# Substitutions in a minibinder against a Pseudonocardia dienelactone hydrolase domain

The surface that the binder covers combines short stretches of strand, helical residues and adjoining loops, with both nonpolar and charged side chains. It belongs to a dienelactone hydrolase domain-containing protein from an unclassified Pseudonocardia.

Target sequence: MSDHGPGHHHAHGPANRGRVVHTTSAPLFVTGEDTAPEAVVVVHGEPGIDAGLEADIRTLAAGGRLVVVPYLYFRDGGPDYPQYDLAEAAFARLDPTDVDADVDGAVDHLTGRLGFDRSALRLAATGGGRPGAARAAHRLGLPDPLPLDRPHHADQTRTLR

Starting sequence of the 63-residue minibinder: MIIPERNVEKVESNPELKERLKERFPEYFEDGELTIESVKKHEGNPEKIKEINTYIFFYFYGR

Co-folded model of the target and the binder:
């Protein structure tokens, strides 16, 4: 019988399966190896951690990165809001102080628990997550966040030479 | 604070979760059901509604 219990929503295969890690703030959706040479904190936007973001996360992780996304909607029971109007309203209800604490918790997991050097750490963001990522970059002395809203065509053509 | 429709659906499709929520938050159930309407009657207690939503989250994403 294929009736899966809680925690099984989407099969990604064993090598790329995301997992949930607890912190003192938001739990984290984590993809990739804890021993990866680089790490990325992704600050999600209005849809939350939806199928589209999970695909972007898998792509980032496949490049040799540990990718960590705080569940900004966990106090709402999230992970996501598939209807745009609901997503926009839900994101607008987020307390920026909670967002900042959740992003800091993700960074602290990487630097404090997993021992990543700050030089191996980047922030990334999509949609409404950009201001929170920018605040964290400034607060923590990290590079400007990577945008995830558009394909990196220049990066792919550089790879093709 | 509200209970999103997605959480009502998750509770309805998960008898074990429903029983756990009934045990912890019985006042939020009407005729054995947790609904938008039954939770809304308690909208003056947003911290409790947040507890319900958080419980549902961790039931599915808690490790």
């Amino acid at each position: 019988m294929s009736d899966h219990g809680p925690g099984h929503h989407h099969a990604h295969g064993p090598a790329n399966r995301g997992r949930v890690v607890h912190t003192t703030s938001a739990p984290l959706f984590v993809t990739g190896e804890d021993t990866a040479p680089e790490a990325v904190v992704v600050v999600h936007g209005e849809p939350g951690i939806d199928a589209g973001l999970e695909a972007d996360i898998r792509t980032l992780a496949a490049g040799g990165r540990l990718v960590v996304v705080p569940y900004l909607y966990f106090r709402d029971g999230g992970p996501d809001y598939p209807q745009y109007d609901l997503a926009e309203a839900a994101f607008a209800r987020l307390d920026p102080t909670d967002v900042d604490a959740d992003v800091d918790g993700a960074v602290d997991h990487l630097t404090g628990r997993l021992g990543f050097d700050r030089s191996a750490l980047r922030l990334a963001a999509t949609g409404g997550g950009r201001p929170g990522a920018a605040r964290a970059a400034h607060r923590l002395g990290l590079p400007d966040p990577l945008p995830l809203d558009r394909p990196h065509h220049a990066d792919q053509t550089r790879t093709l030479r | 604070m509200i209970i999103p429709e997605r959480n009502v659906e998750k509770v309805e499709s998960n008898p074990e979760l429903k029983e756990r929520l009934k045990e912890r938050f019985p006042e939020y159930f009407e005729d054995g059901e947790l609904t938008i309407e039954s939770v809304k009657k308690h909208e003056g207690n947003p911290e409790k509604i947040k507890e319900i939503n958080t419980y549902i989250f961790f039931y599915f994403y808690g490790r």

Nothing here has been assayed: all structures and outcomes are a model's predictions. Each mutant is made from, and compared with, the best design so far. Initially this is the starting design, which the model cannot place reliably on the target.

## Arg6Glu

Binder Arg6, in helix 1, has no assignable contacts at this stage. Reversing its charge with glutamate ranks lower. The placement stays uncertain, so contacts cannot explain the drop.

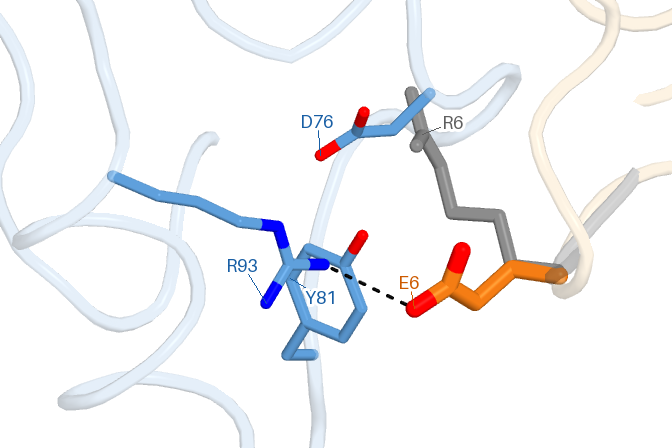
Arg6Glu near target Asp76, Tyr81 and Arg93, with the old binder laid onto the new pose (old side chain gray, new orange, target residues blue). In every panel, a dashed line is a polar contact in that particular model; the discussion ignores those that don't recur across predictions.

## Arg6Ala

Alanine trims the same arginine to a methyl group. This mutant also ranks lower and remains unplaced. Since removing and reversing the charge both hurt, the arginine itself probably contributes something.

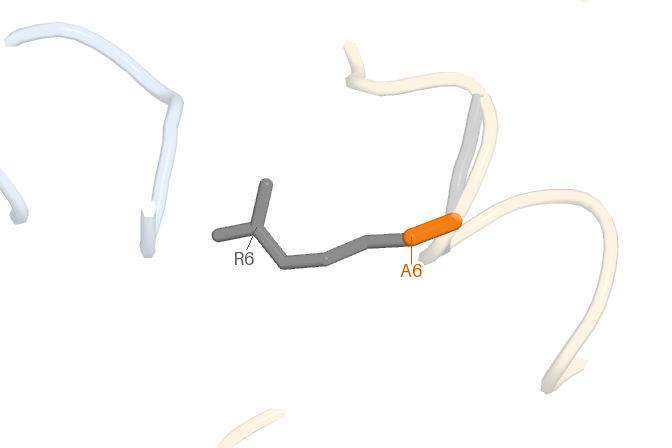
Arg6Ala, with the old binder laid onto the new pose and no target residue close enough to draw.

## Phe60Tyr

Tyrosine adds a hydroxyl to binder Phe60 in helix 4, whose partners are unknown. The ranking is essentially unchanged, no dependable pose emerges, and the substitution is not kept.

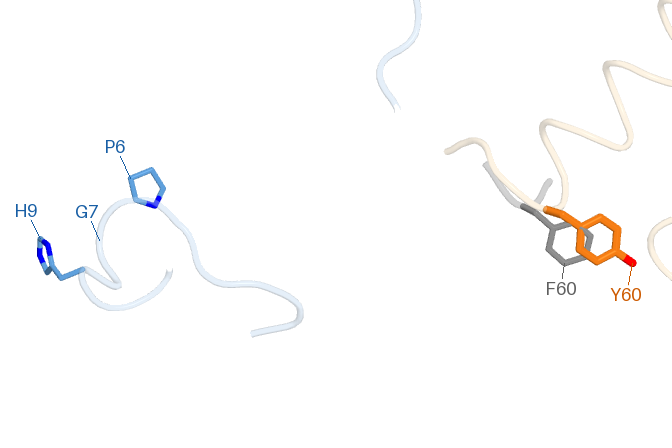
Phe60Tyr with target Pro6, Gly7 and His9.

## Phe57Tyr

The same hydroxyl is added to binder Phe57, also in helix 4 and without defined contacts. The mutant ranks lower than the starting design. A polar ring tip may be unwelcome, though there is no trustworthy pose to show why.

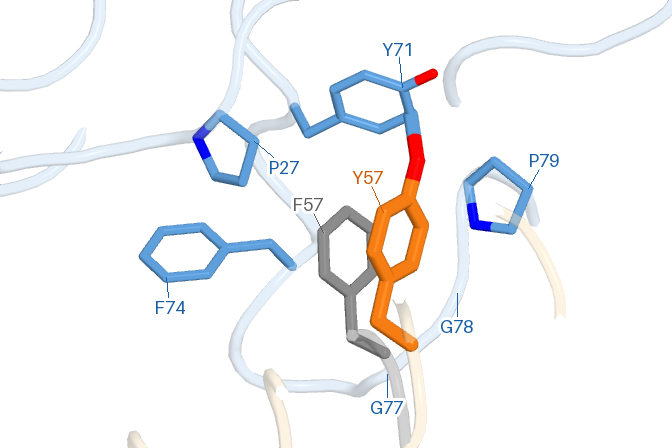
Phe57Tyr with target Pro27, Tyr71, Phe74 and Gly77 to Pro79.

## Asn53Leu

Binder Asn53, another helix 4 residue without known partners, becomes a similarly sized but nonpolar leucine. This mutant ranks higher and becomes the best design so far. The binder now takes a defined position, with Leu53 against target Arg75. Leucine plausibly suits the aliphatic stem of that arginine, and it also favors a helix more than asparagine does.

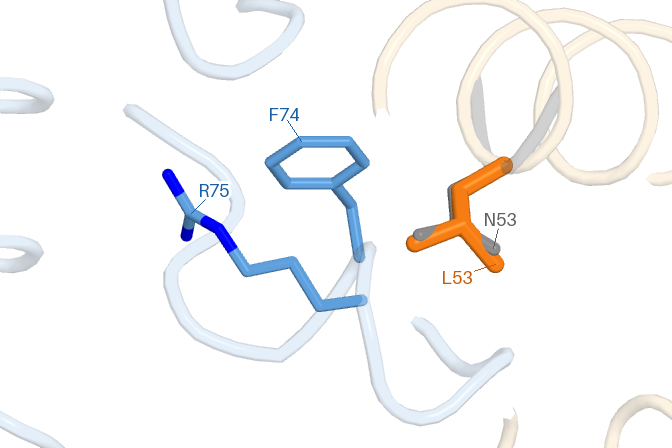
Asn53Leu with target Phe74 and Arg75, the old binder laid onto the new pose.

## Arg6Phe + Lys50Glu

Binder Arg6, here changed to phenylalanine, hydrogen-bonds to the backbone of target Asp76 and Asp80 and rests on Tyr81. Binder Lys50 in helix 4, changed to glutamate, lies against target Phe74, near the like charge of Arg75. The pair ranks lower, and the pose becomes uncertain. Lost arginine hydrogen bonds may outweigh any relief of repulsion, but the two effects cannot be separated.

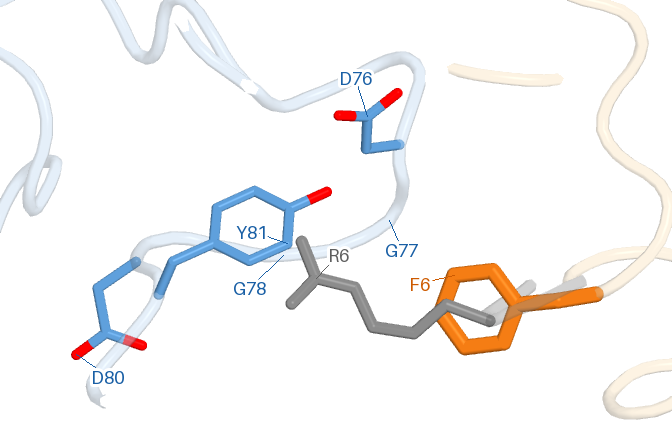
Arg6Phe with target Asp76, Gly77, Gly78, Asp80 and Tyr81.

## Leu53Met

Methionine replaces binder Leu53, which leans on target Arg75. The result ranks lower and has no reliable placement. Hydrophobicity alone seems insufficient, and branched leucine may fit better than a longer, more flexible chain.

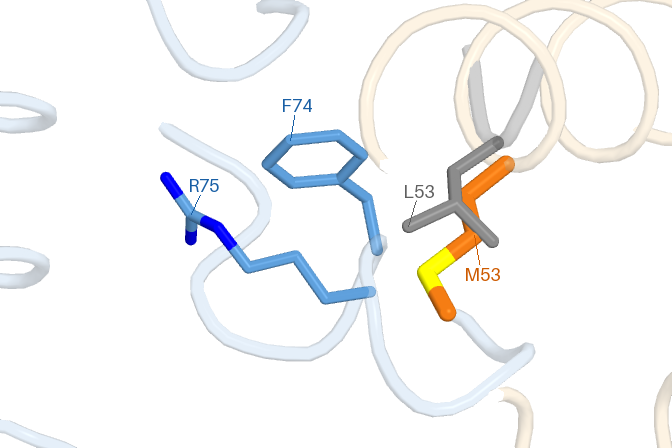
Leu53Met with target Phe74 and Arg75.

## Gly62Trp

Binder Gly62, in the loop after helix 4, only grazes target Val20. With tryptophan there, the design ranks lower and loses its defined pose. The bulky ring may crowd the site or restrict a backbone that needs glycine's freedom.

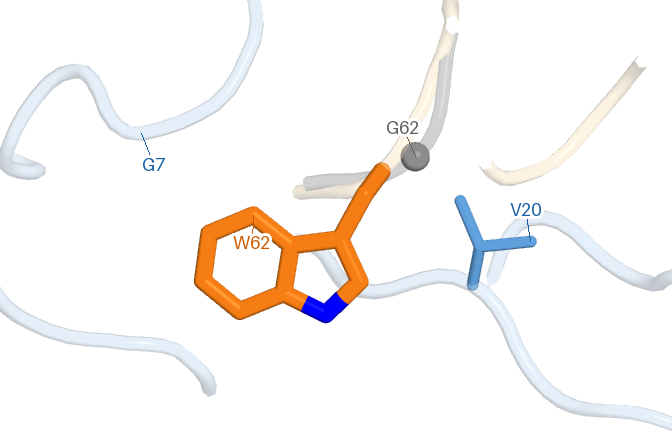
Gly62Trp with target Gly7 and Val20.

## Asn7Ser

In helix 1, binder Asn7 hydrogen-bonds to the backbone of target Arg75. Shortening it to serine ranks higher and is carried forward. Ser7 merely brushes target Gly77, but binder Arg6 gains packing against that glycine, while binder Tyr61 loses its contact with target Gly78. The smaller residue may let helix 1 settle better against this loop.

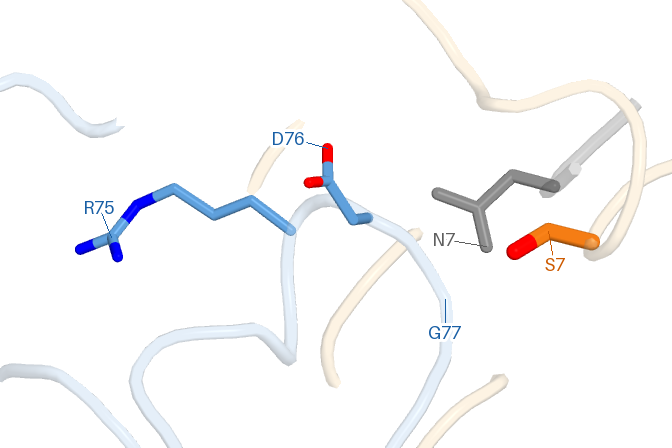
Asn7Ser with target Arg75, Asp76 and Gly77.

## Phe58His

Histidine replaces binder Phe58, whose ring projects from helix 4 onto target Val20, Val21, His22 and Pro27. The mutant ranks far lower and cannot be placed with confidence. A smaller, more polar ring probably covers this largely nonpolar patch poorly.

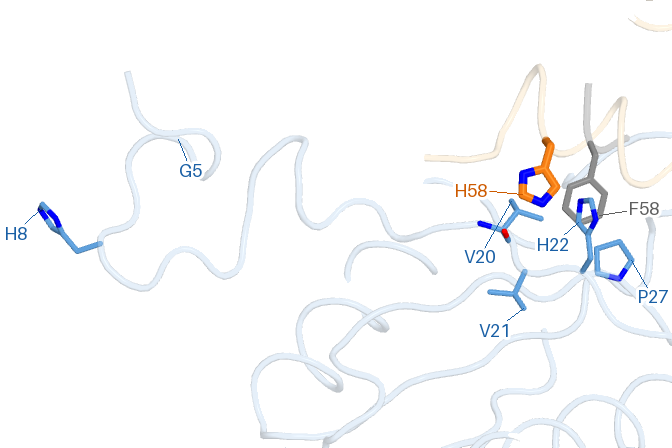
Phe58His with target residues including Val20, Val21, His22 and Pro27.

## Lys10Asn

Binder Lys10 in helix 1 donates a hydrogen bond to the backbone of target Gly77. Asparagine ranks about level and is not adopted. Asn10 only skims Gly77. Binder Ile2 and Arg6 gain packing on target Arg75 and Gly78, respectively, while target Asp76 loses its contact with binder Pro4 and its hydrogen bond from Arg6. Gains and losses may roughly cancel.

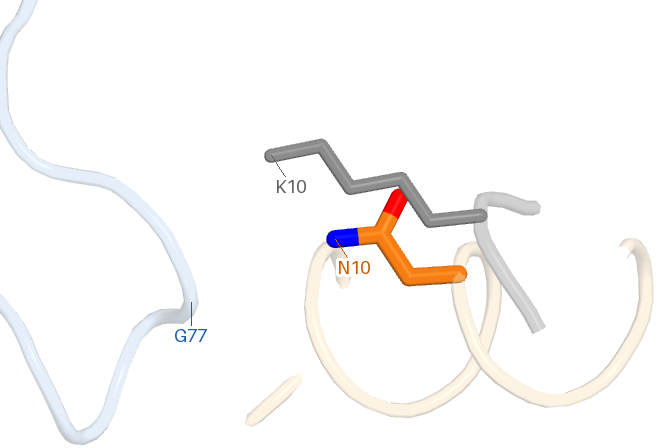
Lys10Asn with target Gly77.

## Arg6Pro

Proline replaces binder Arg6, which now hydrogen-bonds to target Tyr81 and the backbone of Asp76 and Asp80 while lying against Gly77 and Tyr81. This design ranks far lower, with no settled pose. Proline cannot donate those hydrogen bonds and may also distort helix 1.

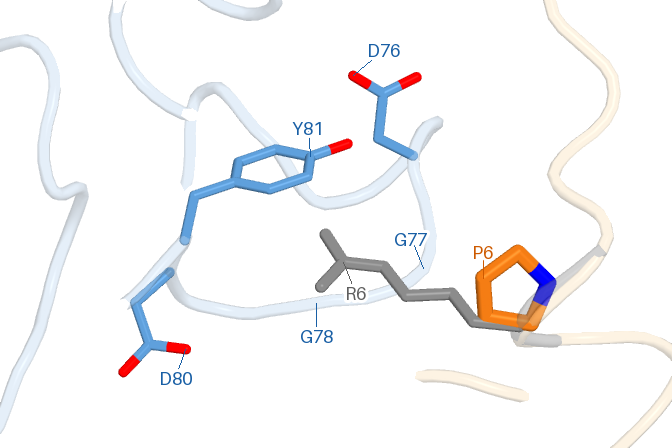
Arg6Pro laid onto the earlier design's pose, with target Asp76, Gly77, Gly78, Asp80 and Tyr81.

## Lys10Pro

Binder Lys10, bonded to the backbone of target Gly77, likewise becomes proline. The mutant ranks far lower and its placement is unresolved. Because asparagine gives up the same bond at no evident cost, disruption of helix 1 is the likelier cause.

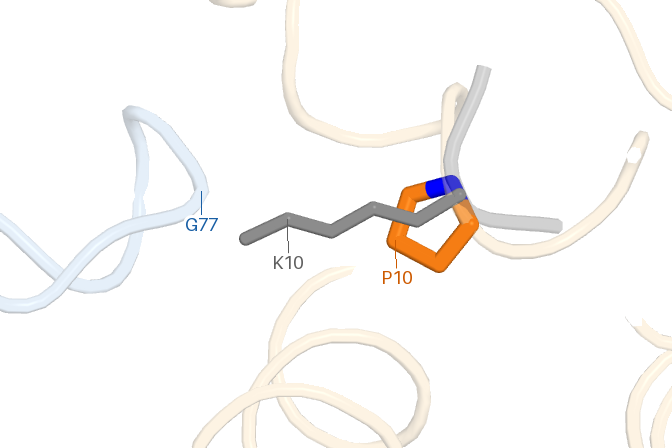
Lys10Pro laid onto the earlier design's pose, with target Gly77.

## Ser7Ala

Alanine removes the hydroxyl from binder Ser7, which has only marginal contact with target Gly77. It ranks far lower, and the model no longer positions the binder reliably. So slight a contact does not explain this. Since asparagine and serine both support a pose, a polar group here may help shape the start of helix 1.

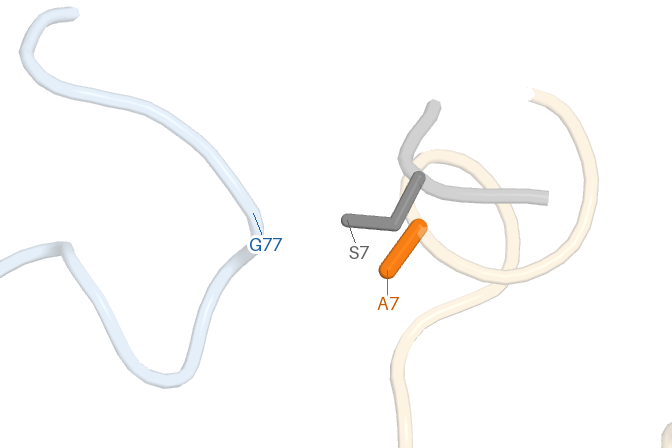
Ser7Ala with target Gly77.

## Gly62Glu

Glutamate adds a charged side chain at binder Gly62, at the edge of target Val20. The design ranks lower. Glu62 still hardly reaches Val20, and binder Lys50 gains a hydrogen bond to the backbone of target Thr24. However, binder Leu53 leaves target Arg75, and binder Arg63 loses its backbone hydrogen bond with target Val20. As with tryptophan, replacing glycine may disfavor the conformation that seats the binder's tail.

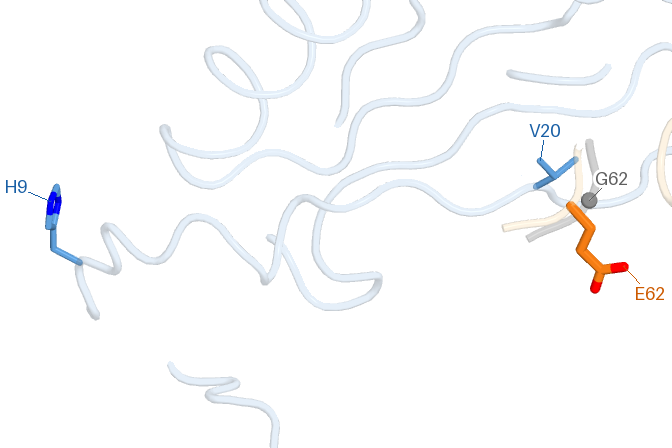
Gly62Glu with target His9 and Val20.

## Phe57Ser

Binder Phe57 nestles among target Pro27, Tyr71 and Phe74. Exchanging it for serine ranks far lower and leaves the pose in doubt. Together with the tyrosine result, this suggests that the site favors a large ring without a polar group.

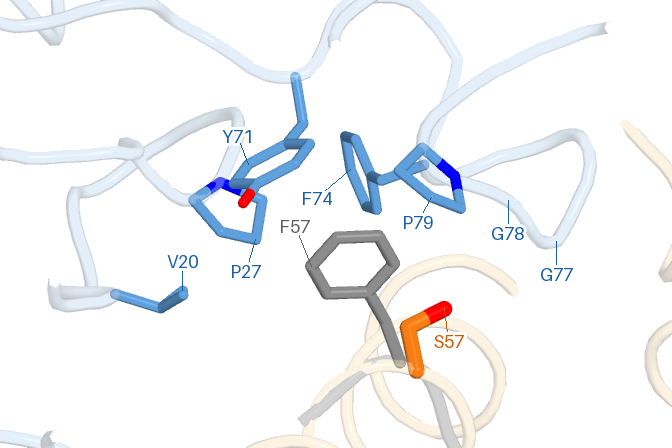
Phe57Ser laid onto the earlier design's pose, with target residues including Pro27, Tyr71 and Phe74.

## Ile49Ser

Binder Ile49 in helix 4 makes no lasting contact with the target. The serine mutant ranks higher and becomes the best design so far. Ser49 also stays off the target, but binder Lys50 gains a hydrogen bond to the backbone of target Thr24 and is no longer close to the positive charge of Arg75. Binder Leu53 and Phe57 add packing on target Phe74 and Gly78, respectively, while binder Arg6 loses its packing on target Gly77. The benefit appears indirect, perhaps from a small shift in how helix 4 sits.

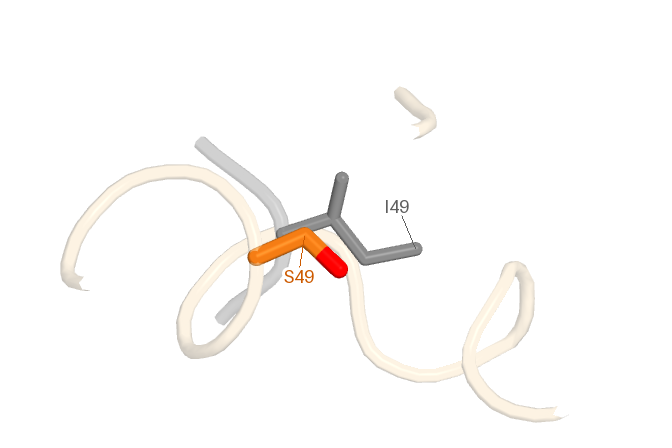
Ile49Ser, with no target residue close enough to draw.

## Met1Gln + Arg63Ser

Both ends of the binder change. Met1, which becomes glutamine, lightly touches target Arg75. Arg63, which becomes serine, pairs backbone to backbone with target Val20, lies on Phe29 and forms a salt bridge with Glu54. The combination ranks far lower. Gln1 packs against target Arg75 and hydrogen-bonds to its backbone, while Ser63 bonds to the Val20 backbone but reaches neither Phe29 nor Glu54. Losing the arginine's length and charge is the likely cost, although neither substitution is tested alone.

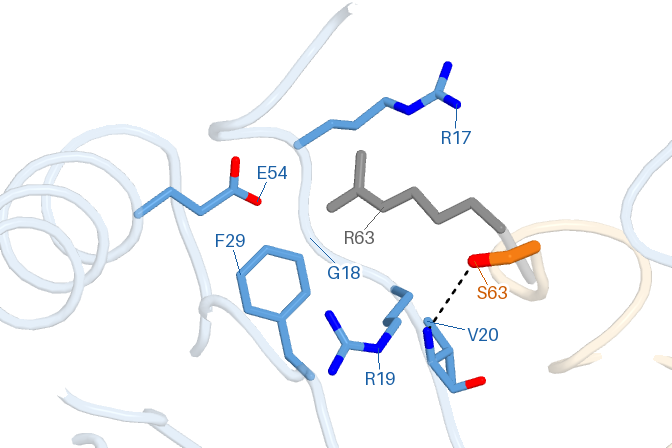
Arg63Ser with target Arg17 to Val20, Phe29 and Glu54.

## Glu12Lys + Phe25Tyr

Lysine reverses the charge of binder Glu12 in helix 1, and tyrosine adds a hydroxyl to binder Phe25 in a loop. Neither original residue consistently touches the target. The mutant ranks higher, and both substitutions are kept. The new residues also lack steady target contacts, so the interface does not explain the gain, and neither can be credited alone.

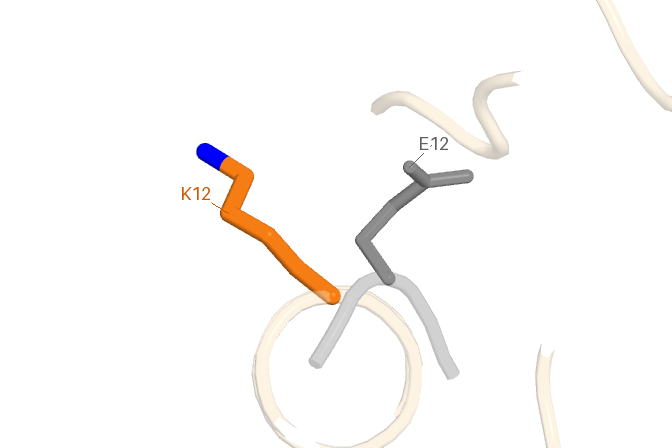
Glu12Lys, with no target residue close enough to draw.

## Asn7Ser + Glu12Lys + Phe25Tyr + Ile49Ser + Asn53Leu

The best design overall carries these five substitutions. It ranks far higher than the starting design, and its interface is predicted with confidence.

Final sequence: MIIPERSVEKVKSNPELKERLKERYPEYFEDGELTIESVKKHEGNPEKSKEILTYIFFYFYGR

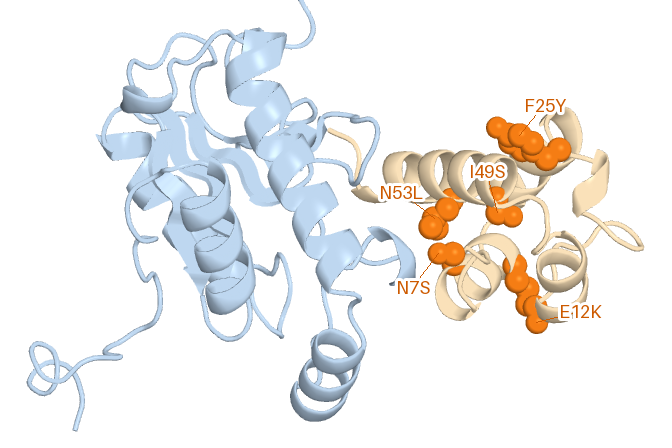
The final complex, with the target pale blue, the binder pale orange and side chains that differ from the start as orange spheres.

The predictions favor a binder that presents a nonpolar face of helix 4 to this target. Binder Phe57 covers target Pro27, Tyr71, Phe74 and Gly78, while binder Phe58 covers target Val20, His22 and Pro27. Both positions favor phenylalanine over the more polar alternatives tried. Position 53 favors leucine against target Phe74 and Arg75, and binder Tyr61 extends the face onto target Pro79.

Long, basic side chains flank this core. Binder Arg6 hydrogen-bonds to target Tyr81 and the backbone of Asp76 and Asp80, beside the contact of binder Pro4 with Asp76. Binder Lys50 spans target Thr24 and Phe74, and binder Arg63 engages target Val20, Phe29 and Glu54, although these last two positions are varied only in paired substitutions.

Residues with little or no target contact also matter: the model favors serine at binder positions 7 and 49, glycine at 62, and Lys12 together with Tyr25. It disfavors proline at positions 6 and 10, the other tested replacements of Arg6, removal of the polar group at position 7, and bulk or negative charge at position 62.